Nanobody design against DNA repair protein RecO

The target is DNA repair protein RecO from the Microgenomates group, possibly a single domain of it: MTSYTDQGVVIKRSNFGEADRIITLFTQNHGKVTVIARGVRKPTSKRAGSIELFNLIKASFIKGRGELDTLGEVQSLETFSTWRKHLGRVNIAYQLVEIIDKITPDHQPHPKVFAMLLKFLSEIGNLKIDWELEIGNWKLQILQDLGYWPEDKIFVKDIDQFIENLINRPLHSPKLLHKIRH

The starting nanobody, numbered sequentially along its chain, is: QVQLVESGGGSVQAGGSLRLSCVASGDISGVLEYGWFRQAPGKEREGVAALITVLGKTYYADSVKGRFTVSLDNAKNTVYLQMNSLKPEDTALYYCAASFDVLRDGLRPSDYAYWGQGTQVTVSA

In silico complex, binder last:
Amino acid sequence: MTSYTDQGVVIKRSNFGEADRIITLFTQNHGKVTVIARGVRKPTSKRAGSIELFNLIKASFIKGRGELDTLGEVQSLETFSTWRKHLGRVNIAYQLVEIIDKITPDHQPHPKVFAMLLKFLSEIGNLKIDWELEIGNWKLQILQDLGYWPEDKIFVKDIDQFIENLINRPLHSPKLLHKIRH
Amino acid sequence: QVQLVESGGGSVQAGGSLRLSCVASGDISGVLEYGWFRQAPGKEREGVAALITVLGKTYYADSVKGRFTVSLDNAKNTVYLQMNSLKPEDTALYYCAASFDVLRDGLRPSDYAYWGQGTQVTVSA
């Protein structure tokens, strides 16, 4: 039985069966990985709080035979707690992780983007109320590091529209923020 | 393959100040945490201060809180330790350390993979 350990940000999760969750992590050294977290929905689970969206965790992963790997031990490293009660700021976090989930291939490491995601998540609580330009610049930096836009060219397009065209499907989190504000 | 070189040590009277520098080189783009440690003769190496680079979080040993400040100059890849109100018990060999991981306890020496050679700080009464 083969296992490995990495640090990662929880970027997506969904319920699975009665007691389990499927978790997508954006990891430092193993890229985007999707794993099953068994038993975490049971009332007795010790791991449920550690695998909340946006958490930075250190975790072990037990390799499966061509199916999802299993999430092993989890240690929470950073919860980014300063902005979680603010709906608009939580939506910024959703926008960032949605982009990463939709434009990164599975299992391809992007350590620079990983560090950038940590930085941006840590700064959400410090954003000024008119944050749209700044979060647009964050999204552009992610695209540039992933090779989808040159660093030396001015970007004058709608960033969300550009990303939707790039991935050929809609972004849900920006539209939700618009509804919340109105 | 991270290289760390400390400088700025020396002798100072109690109440004085020193600023230590740690220049990082090599494959440093992935470094997420730097720490300062010290070891006095006959004592265990102990954590002094740590900085999680991209999160901007700093940690200090209780014995140095309010007197020492850790900082990073990204342009120079240099970690600083500003030491104010120095006491004779601060006398030690001071080490810089680096980790590619965010650490739960940035003051634990066993969690760091890369170390400098150290710089001596001597505080006289």

All structures and binding outcomes here are computed predictions, and none has been measured.

Problem. The starting nanobody is the baseline, the best design so far. A variant changes Gly30 to Asn and Tyr34 to Phe in CDR1, and Phe100 to Arg in CDR3. Gly30 grazes the target's Gln28, Phe100 makes a backbone hydrogen bond to it, and Tyr34 has no stable contact. What happens?

Solution. The predicted effect is negative. No reliable bound arrangement emerges, and the three replacements cannot be judged separately.

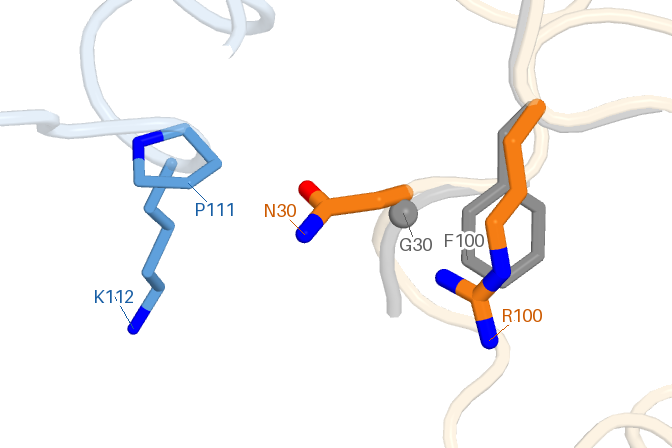
Gly30 to Asn and Phe100 to Arg, overlaid on the baseline pose near target Pro111 and Lys112, with old side chains gray, new ones orange and target residues blue. These views use one predicted model apiece and draw its polar contacts as dashes; the text counts only contacts that most of the models share.

Problem. In CDR2, Val54 rests against the target's Leu118 and Lys119, and Leu55 against its Glu78, Phe80 and Leu118. What follows from Val54 to Ile with Leu55 to Asn?

Solution. The variant is predicted to bind more weakly, and its placement is uncertain. Polar asparagine may suit the greasy Phe80 and Leu118 poorly, though the larger isoleucine could also contribute.

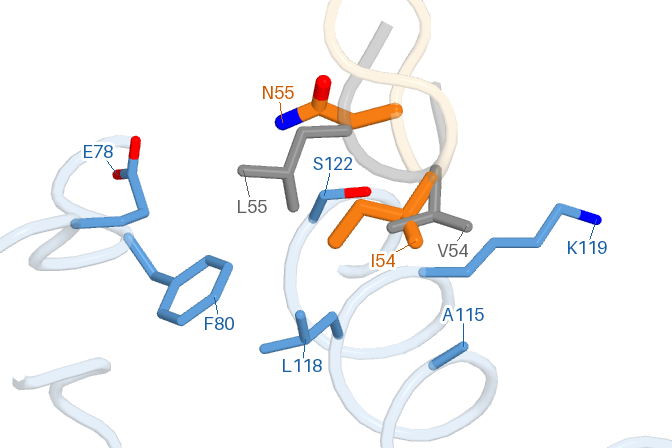
Val54 to Ile and Leu55 to Asn, overlaid on the baseline pose near target Glu78, Phe80, Leu118 and Lys119.

Problem. Lys57 in CDR2 forms a salt bridge with the target's Glu78. How does Lys57 to Asp fare?

Solution. Computed binding goes down, with no dependable pose. Aspartate probably turns an attraction into repulsion between two acids.

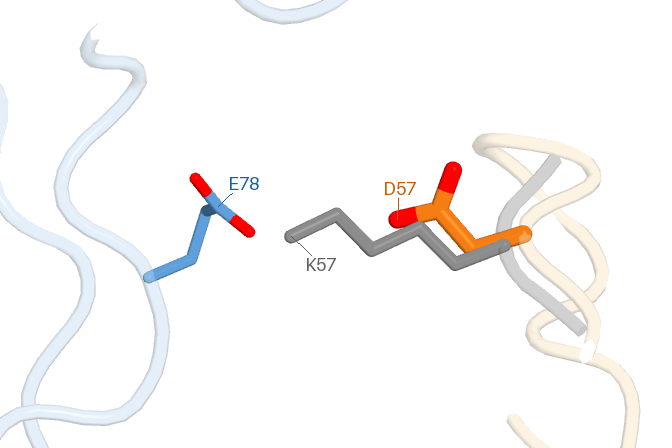
Lys57 to Asp, overlaid on the baseline pose beside target Glu78.

Problem. Leu32 in CDR1 brushes the target's Gln28, Phe114, Ala115 and Leu118, while Tyr34 and CDR3's Asp105 make no lasting contact. What comes of Leu32 to Phe, Tyr34 to Phe and Asp105 to Leu?

Solution. The modelled interaction gets weaker and the binder finds no clear position. A ring at 32 may crowd the target's helix, or the other replacements may disturb the nanobody's loops.

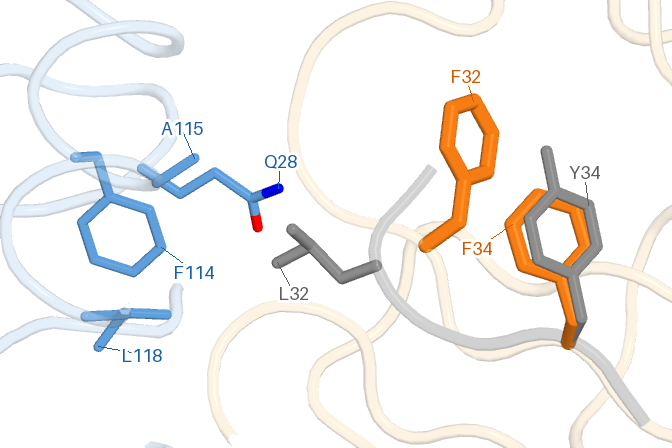
Leu32 to Phe and Tyr34 to Phe, overlaid on the baseline pose near target Gln28, Phe114, Ala115 and Leu118.

Problem. Ser110 in CDR3 has no regular contact with the target. What does Ser110 to Gly do?

Solution. Predicted binding is essentially unchanged, so the baseline stays. Glycine makes no contact either, suggesting that this side chain matters little.

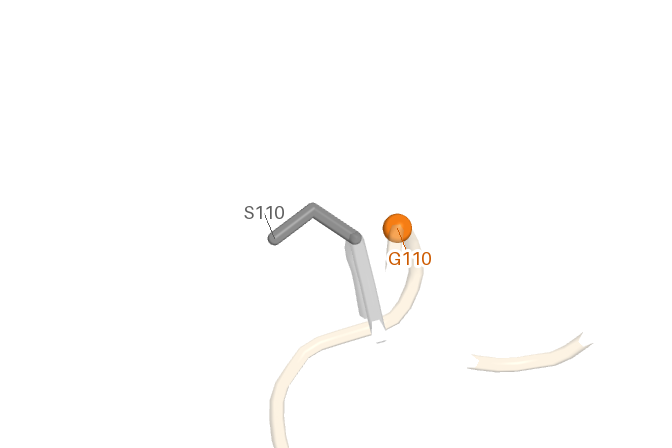
Ser110 to Gly, with no target residue near enough to draw.

Problem. Val102 in CDR3 lies against the target's Leu56 and makes a backbone hydrogen bond to its Gln7. Phe100 bonds to the target's Gln28, and Leu32 skims the helix around its Phe114. What is expected from Leu32 to Ile, Phe100 to Leu and Val102 to Ile?

Solution. The combination is predicted to impair binding and yields no trustworthy pose. All three stay hydrophobic, so shape may matter more than greasiness alone.

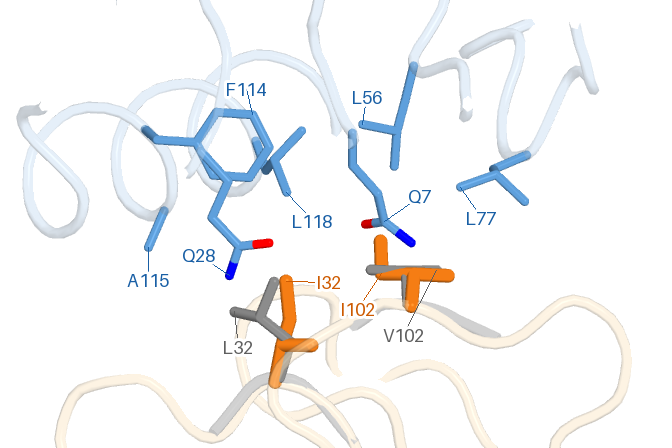
Val102 to Ile and Leu32 to Ile, overlaid on the baseline pose near target Gln7, Gln28, Leu56 and Phe114.

Problem. Arg104 in CDR3 leans on the target's Gln75, and Leu32 lightly touches its helix. How does Leu32 to Phe with Arg104 to Pro compare?

Solution. Computed binding falls, and the docking is unresolved. Proline removes a long, charged side chain and restricts the backbone, but the phenylalanine may be responsible instead.

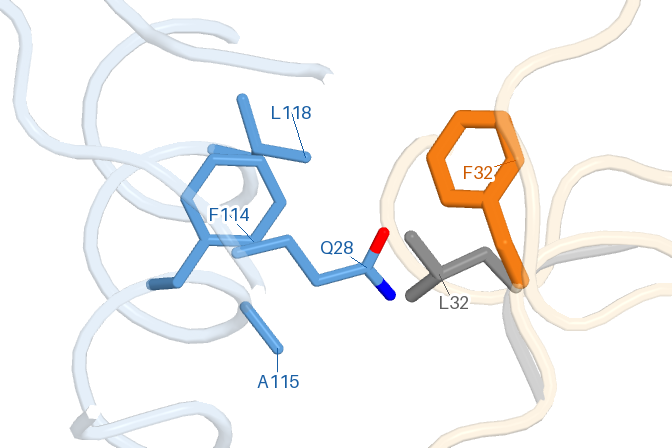
Leu32 to Phe, overlaid on the baseline pose near target Gln28, Phe114, Ala115 and Leu118.

Problem. Val54 contacts the target's Leu118 and Lys119, and Val102 its Gln7 and Leu56. What about Val54 to Asp with Val102 to Trp?

Solution. This variant is predicted to bind more weakly, with no convincing placement. A charge beside the target's Leu118, or a bulky ring in valine's space, could each explain it.

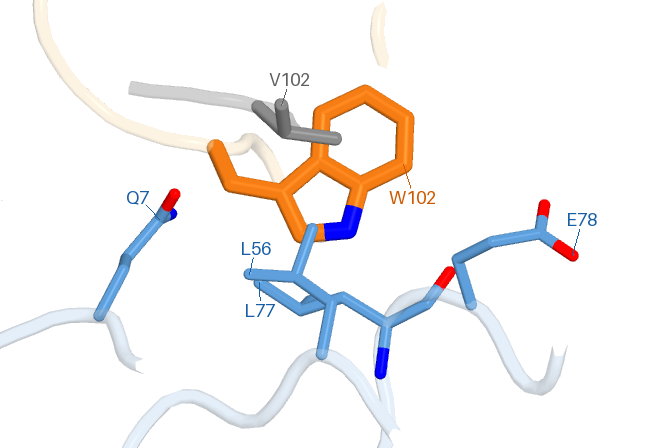
Val102 to Trp, overlaid on the baseline pose near target Gln7, Leu56, Leu77 and Glu78.

Problem. Glu33 in CDR1 makes no consistent contact with the target. What is the effect of Glu33 to Thr?

Solution. The predicted effect is positive, and this variant becomes the baseline. Threonine makes no consistent contact either, so its contacts do not explain the gain. An influence on loop shape or charge is possible.

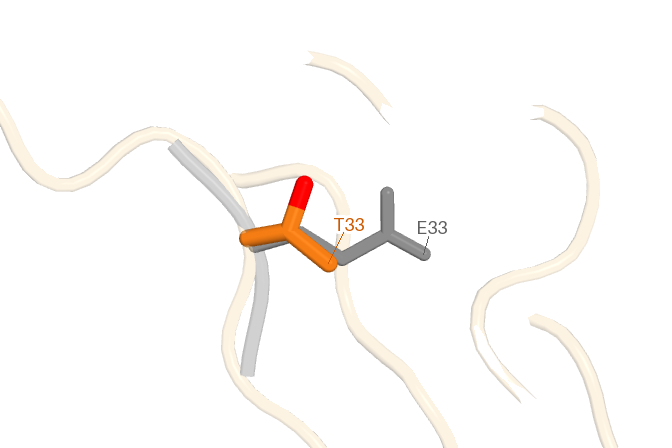
Glu33 to Thr, with no target residue within drawing range.

Problem. Leu32 now sits against the target's Phe114. What does Leu32 to Phe do alone?

Solution. The modelled interaction gets weaker. The ring contacts the target's Phe114 and Ala115, but the binder's Val54 loses a backbone hydrogen bond to the target's Ser122. The extra bulk may nudge CDR2 out of place.

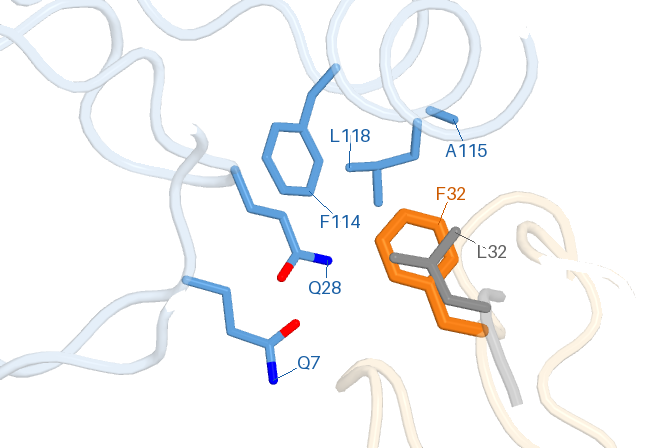
Leu32 to Phe among target Gln7, Gln28, Phe114, Ala115 and Leu118.

Problem. Gly30 grazes the target's Gln28, and Asp101 in CDR3 rests on its Gln7. What results from Gly30 to Asn with Asp101 to Tyr?

Solution. The variant is predicted to bind more tightly and becomes the baseline. Tyr101 lies against both Gln7 and Gln28, Asn30 has no stable contact, and Val54 leaves the target's Lys119. A broad ring spanning two glutamines is a plausible reason, though neither replacement is tested alone.

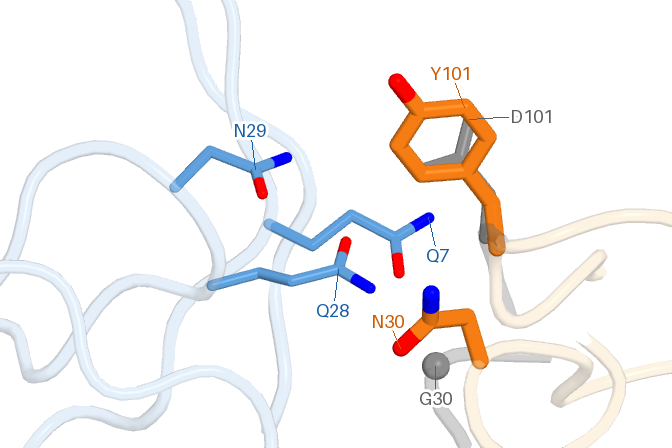
Asp101 to Tyr and Gly30 to Asn near target Gln7, Gln28 and Asn29.

Problem. Leu32 brushes the target's Gln28, Phe114 and Ala115, Leu55 contacts its Glu78, Phe80 and Leu118, and Tyr101 covers its Gln7 and Gln28. How do Leu32 to Phe, Leu55 to Glu and Tyr101 to Trp fare?

Solution. Computed binding goes down and the pose moves. Phe32 meets the target's Phe114, Ala115 and Leu118, and Trp101 its Asp6, Gln7 and Lys58. Glu55 gives up Phe80 and Leu118 and lies by Ser122 and Glu78, where like charges probably repel.

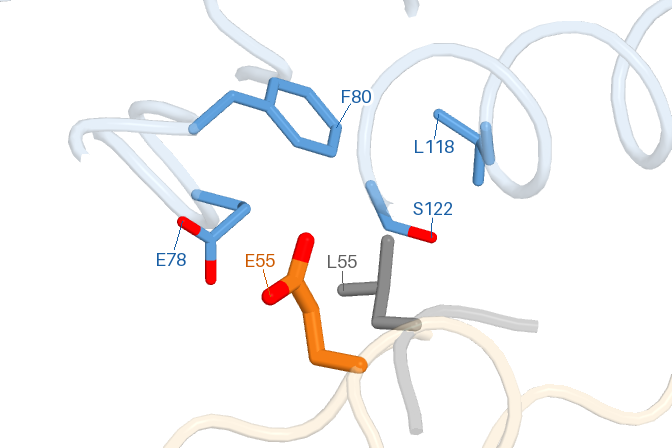
Leu55 to Glu among target Glu78, Phe80, Leu118 and Ser122.

Problem. Ser29 in CDR1 just reaches the target's Lys112, while Leu32 and Leu55 have the same contacts as before. What follows from Ser29 to Lys, Leu32 to Phe and Leu55 to Ile?

Solution. Together they are predicted to impair binding. Lys29 makes no lasting contact, and Phe32 again meets the target's helix. Ile55 touches the target's Phe80 and Ser122 but loses Glu78 and Leu118, while Tyr101 leaves Gln28. Bulk at 32 and altered branching at 55 may both spoil the fit.

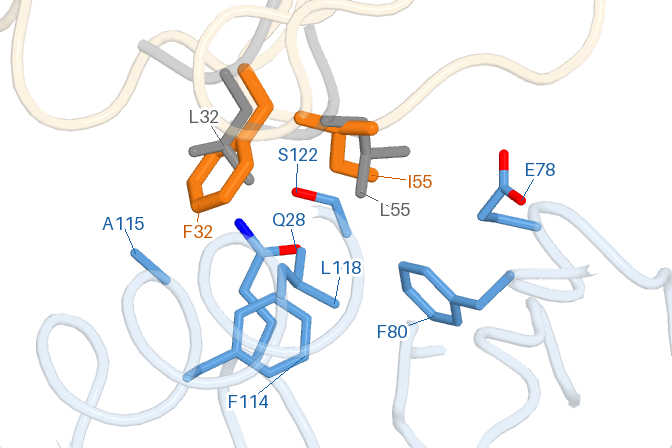
Leu55 to Ile and Leu32 to Phe near target Phe80, Phe114, Leu118 and Ser122.

Problem. Phe100, Tyr101 and Val102 together engage the target's Gln7, Gln28 and Leu56. What happens with Phe100 to Ala, Tyr101 to Ile and Val102 to Tyr?

Solution. The predicted effect is strongly negative, and no credible pose remains. Removing two rings and adding one in valine's place probably reshapes the stretch that supplies two backbone hydrogen bonds.

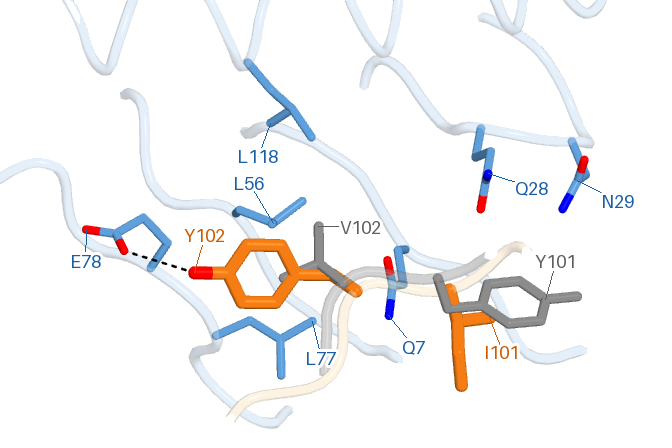
Val102 to Tyr and Tyr101 to Ile, overlaid on the baseline pose near target Gln7, Gln28 and Leu56.

Problem. Leu55 contacts the target's Glu78, Phe80 and Leu118, and Val102 its Gln7 and Leu56. What do Leu55 to Phe and Val102 to Pro do?

Solution. Computed binding stays about level, and the baseline is kept. Phe55 retains leucine's partners and adds the target's Ser122. Pro102 keeps Leu56 but loses the bond to Gln7, as expected without a backbone NH. The binder's Phe100 gains a backbone bond to Gln7, and Asn30 gains packing and a backbone bond with Gln28. Meanwhile the Lys57 salt bridge disappears, Tyr101 leaves Gln28 and Arg104 leaves Gln75. Gains and losses seem to cancel.

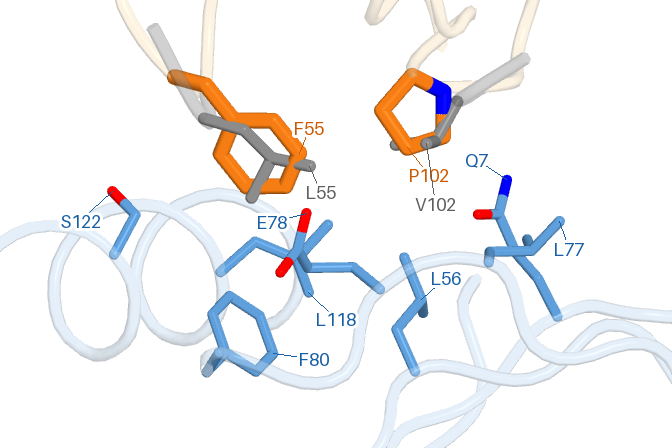
Leu55 to Phe and Val102 to Pro near target Gln7, Leu56, Glu78, Phe80 and Leu118.

Problem. Val102 engages the target's Gln7 and Leu56, and Arg104 its Gln75. How does Val102 to Thr with Arg104 to Ile compare?

Solution. The modelled interaction gets much weaker, without a settled pose. A hydroxyl may be unwelcome beside Leu56, and isoleucine lacks arginine's reach and polar tip.

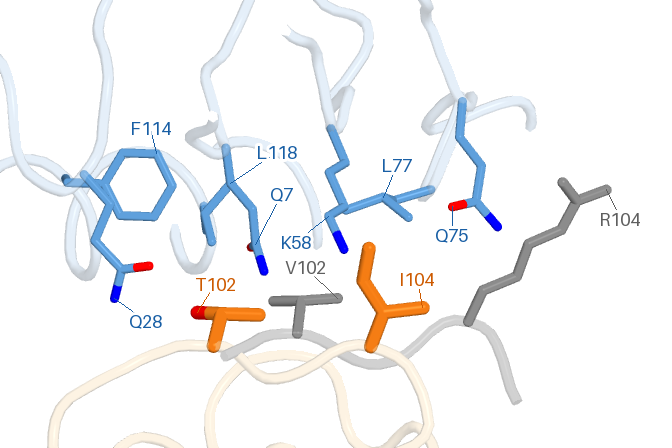
Val102 to Thr and Arg104 to Ile, overlaid on the baseline pose near target Gln7, Gln28, Gln75 and Leu77.

Problem. Val31 in CDR1 has no regular contact, Phe100 bonds to the target's Gln28, and Arg104 leans on its Gln75. What comes of Val31 to Thr, Phe100 to Gln and Arg104 to Lys?

Solution. The trio is predicted to improve binding and becomes the baseline. Thr31 makes no regular contact, and Gln100 keeps the backbone bond. Lys104 hydrogen-bonds to the backbone of the target's Ser76 and rests on Leu77, while Val54 regains the target's Lys119. The lysine's new bond may help, but its contribution is not isolated.

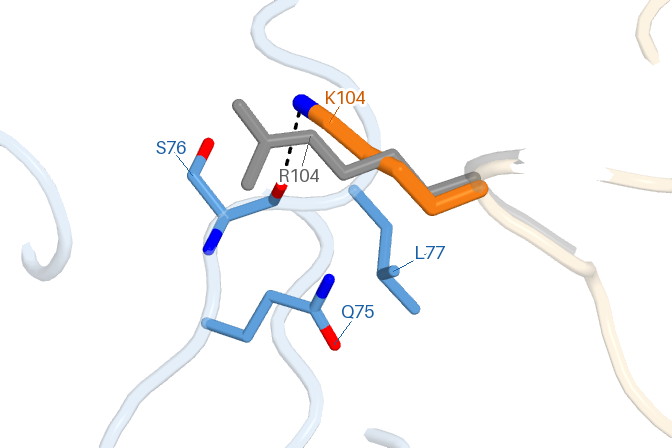
Arg104 to Lys beside target Gln75, Ser76 and Leu77.

Problem. Leu32 skims the target's Gln28, Phe114, Ala115 and Leu118, Leu55 contacts its Glu78, Phe80 and Leu118, and Gln100 bonds to its Gln28. What is expected from Leu32 to Lys, Leu55 to Phe and Gln100 to His?

Solution. Computed binding drops sharply, and the binder cannot be placed reliably. Phe55 is tolerated alongside Pro102, so a charge at 32 facing hydrophobic residues, or histidine at 100, seems the likelier cause.

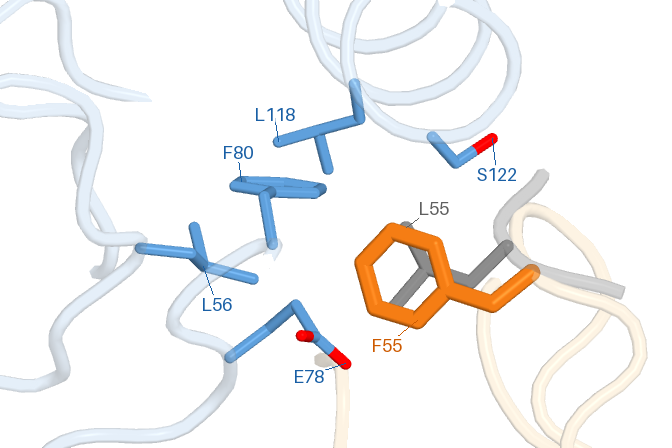
Leu55 to Phe, overlaid on the baseline pose near target Glu78, Phe80, Leu118 and Ser122.

The best design carries Gly30 to Asn, Val31 to Thr, Glu33 to Thr, Phe100 to Gln, Asp101 to Tyr and Arg104 to Lys. It is predicted to bind far more tightly than the start, with moderate confidence in its modelled interface.

Its sequence is: QVQLVESGGGSVQAGGSLRLSCVASGDISNTLTYGWFRQAPGKEREGVAALITVLGKTYYADSVKGRFTVSLDNAKNTVYLQMNSLKPEDTALYYCAASQYVLKDGLRPSDYAYWGQGTQVTVSA

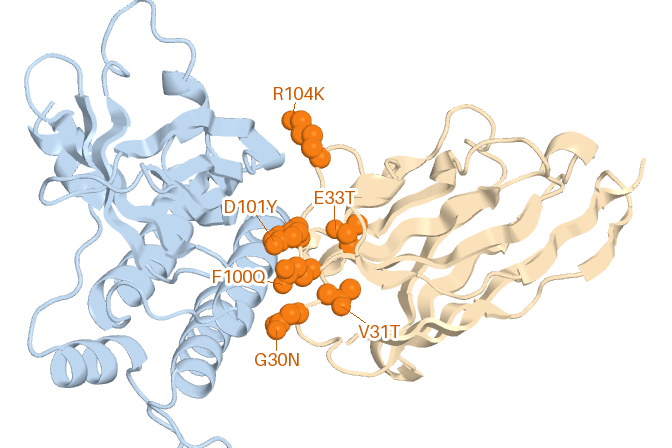
The final complex, with the target pale blue, the binder pale orange and side chains that differ from the start as orange spheres.

Against this target, the predictions favor an interface carried by CDR2 and CDR3. In CDR2, compact Val54 lies against the target's Ala115, Leu118 and Lys119, with a backbone bond to Ser122. Hydrophobic Leu55 covers the target's Phe80 and Leu118, and positive Lys57 pairs with its Glu78.

In CDR3, they favor backbone bonds from Gln100 and Val102 to the target's Gln28 and Gln7, a tyrosine ring at 101 across both glutamines, and a small nonpolar side chain at 102 against the target's Leu56. Long, flexible Lys104 reaches the backbone of the target's Ser76. In CDR1, they favor leucine at 32 and threonine at 33.

The clearest things to avoid are an acid at binder position 57 and phenylalanine at 32. With less certainty, since these come only in combinations, the predictions also disfavor acids at 54 and 55, a charge at 32, large rings at 102, and proline or isoleucine at 104.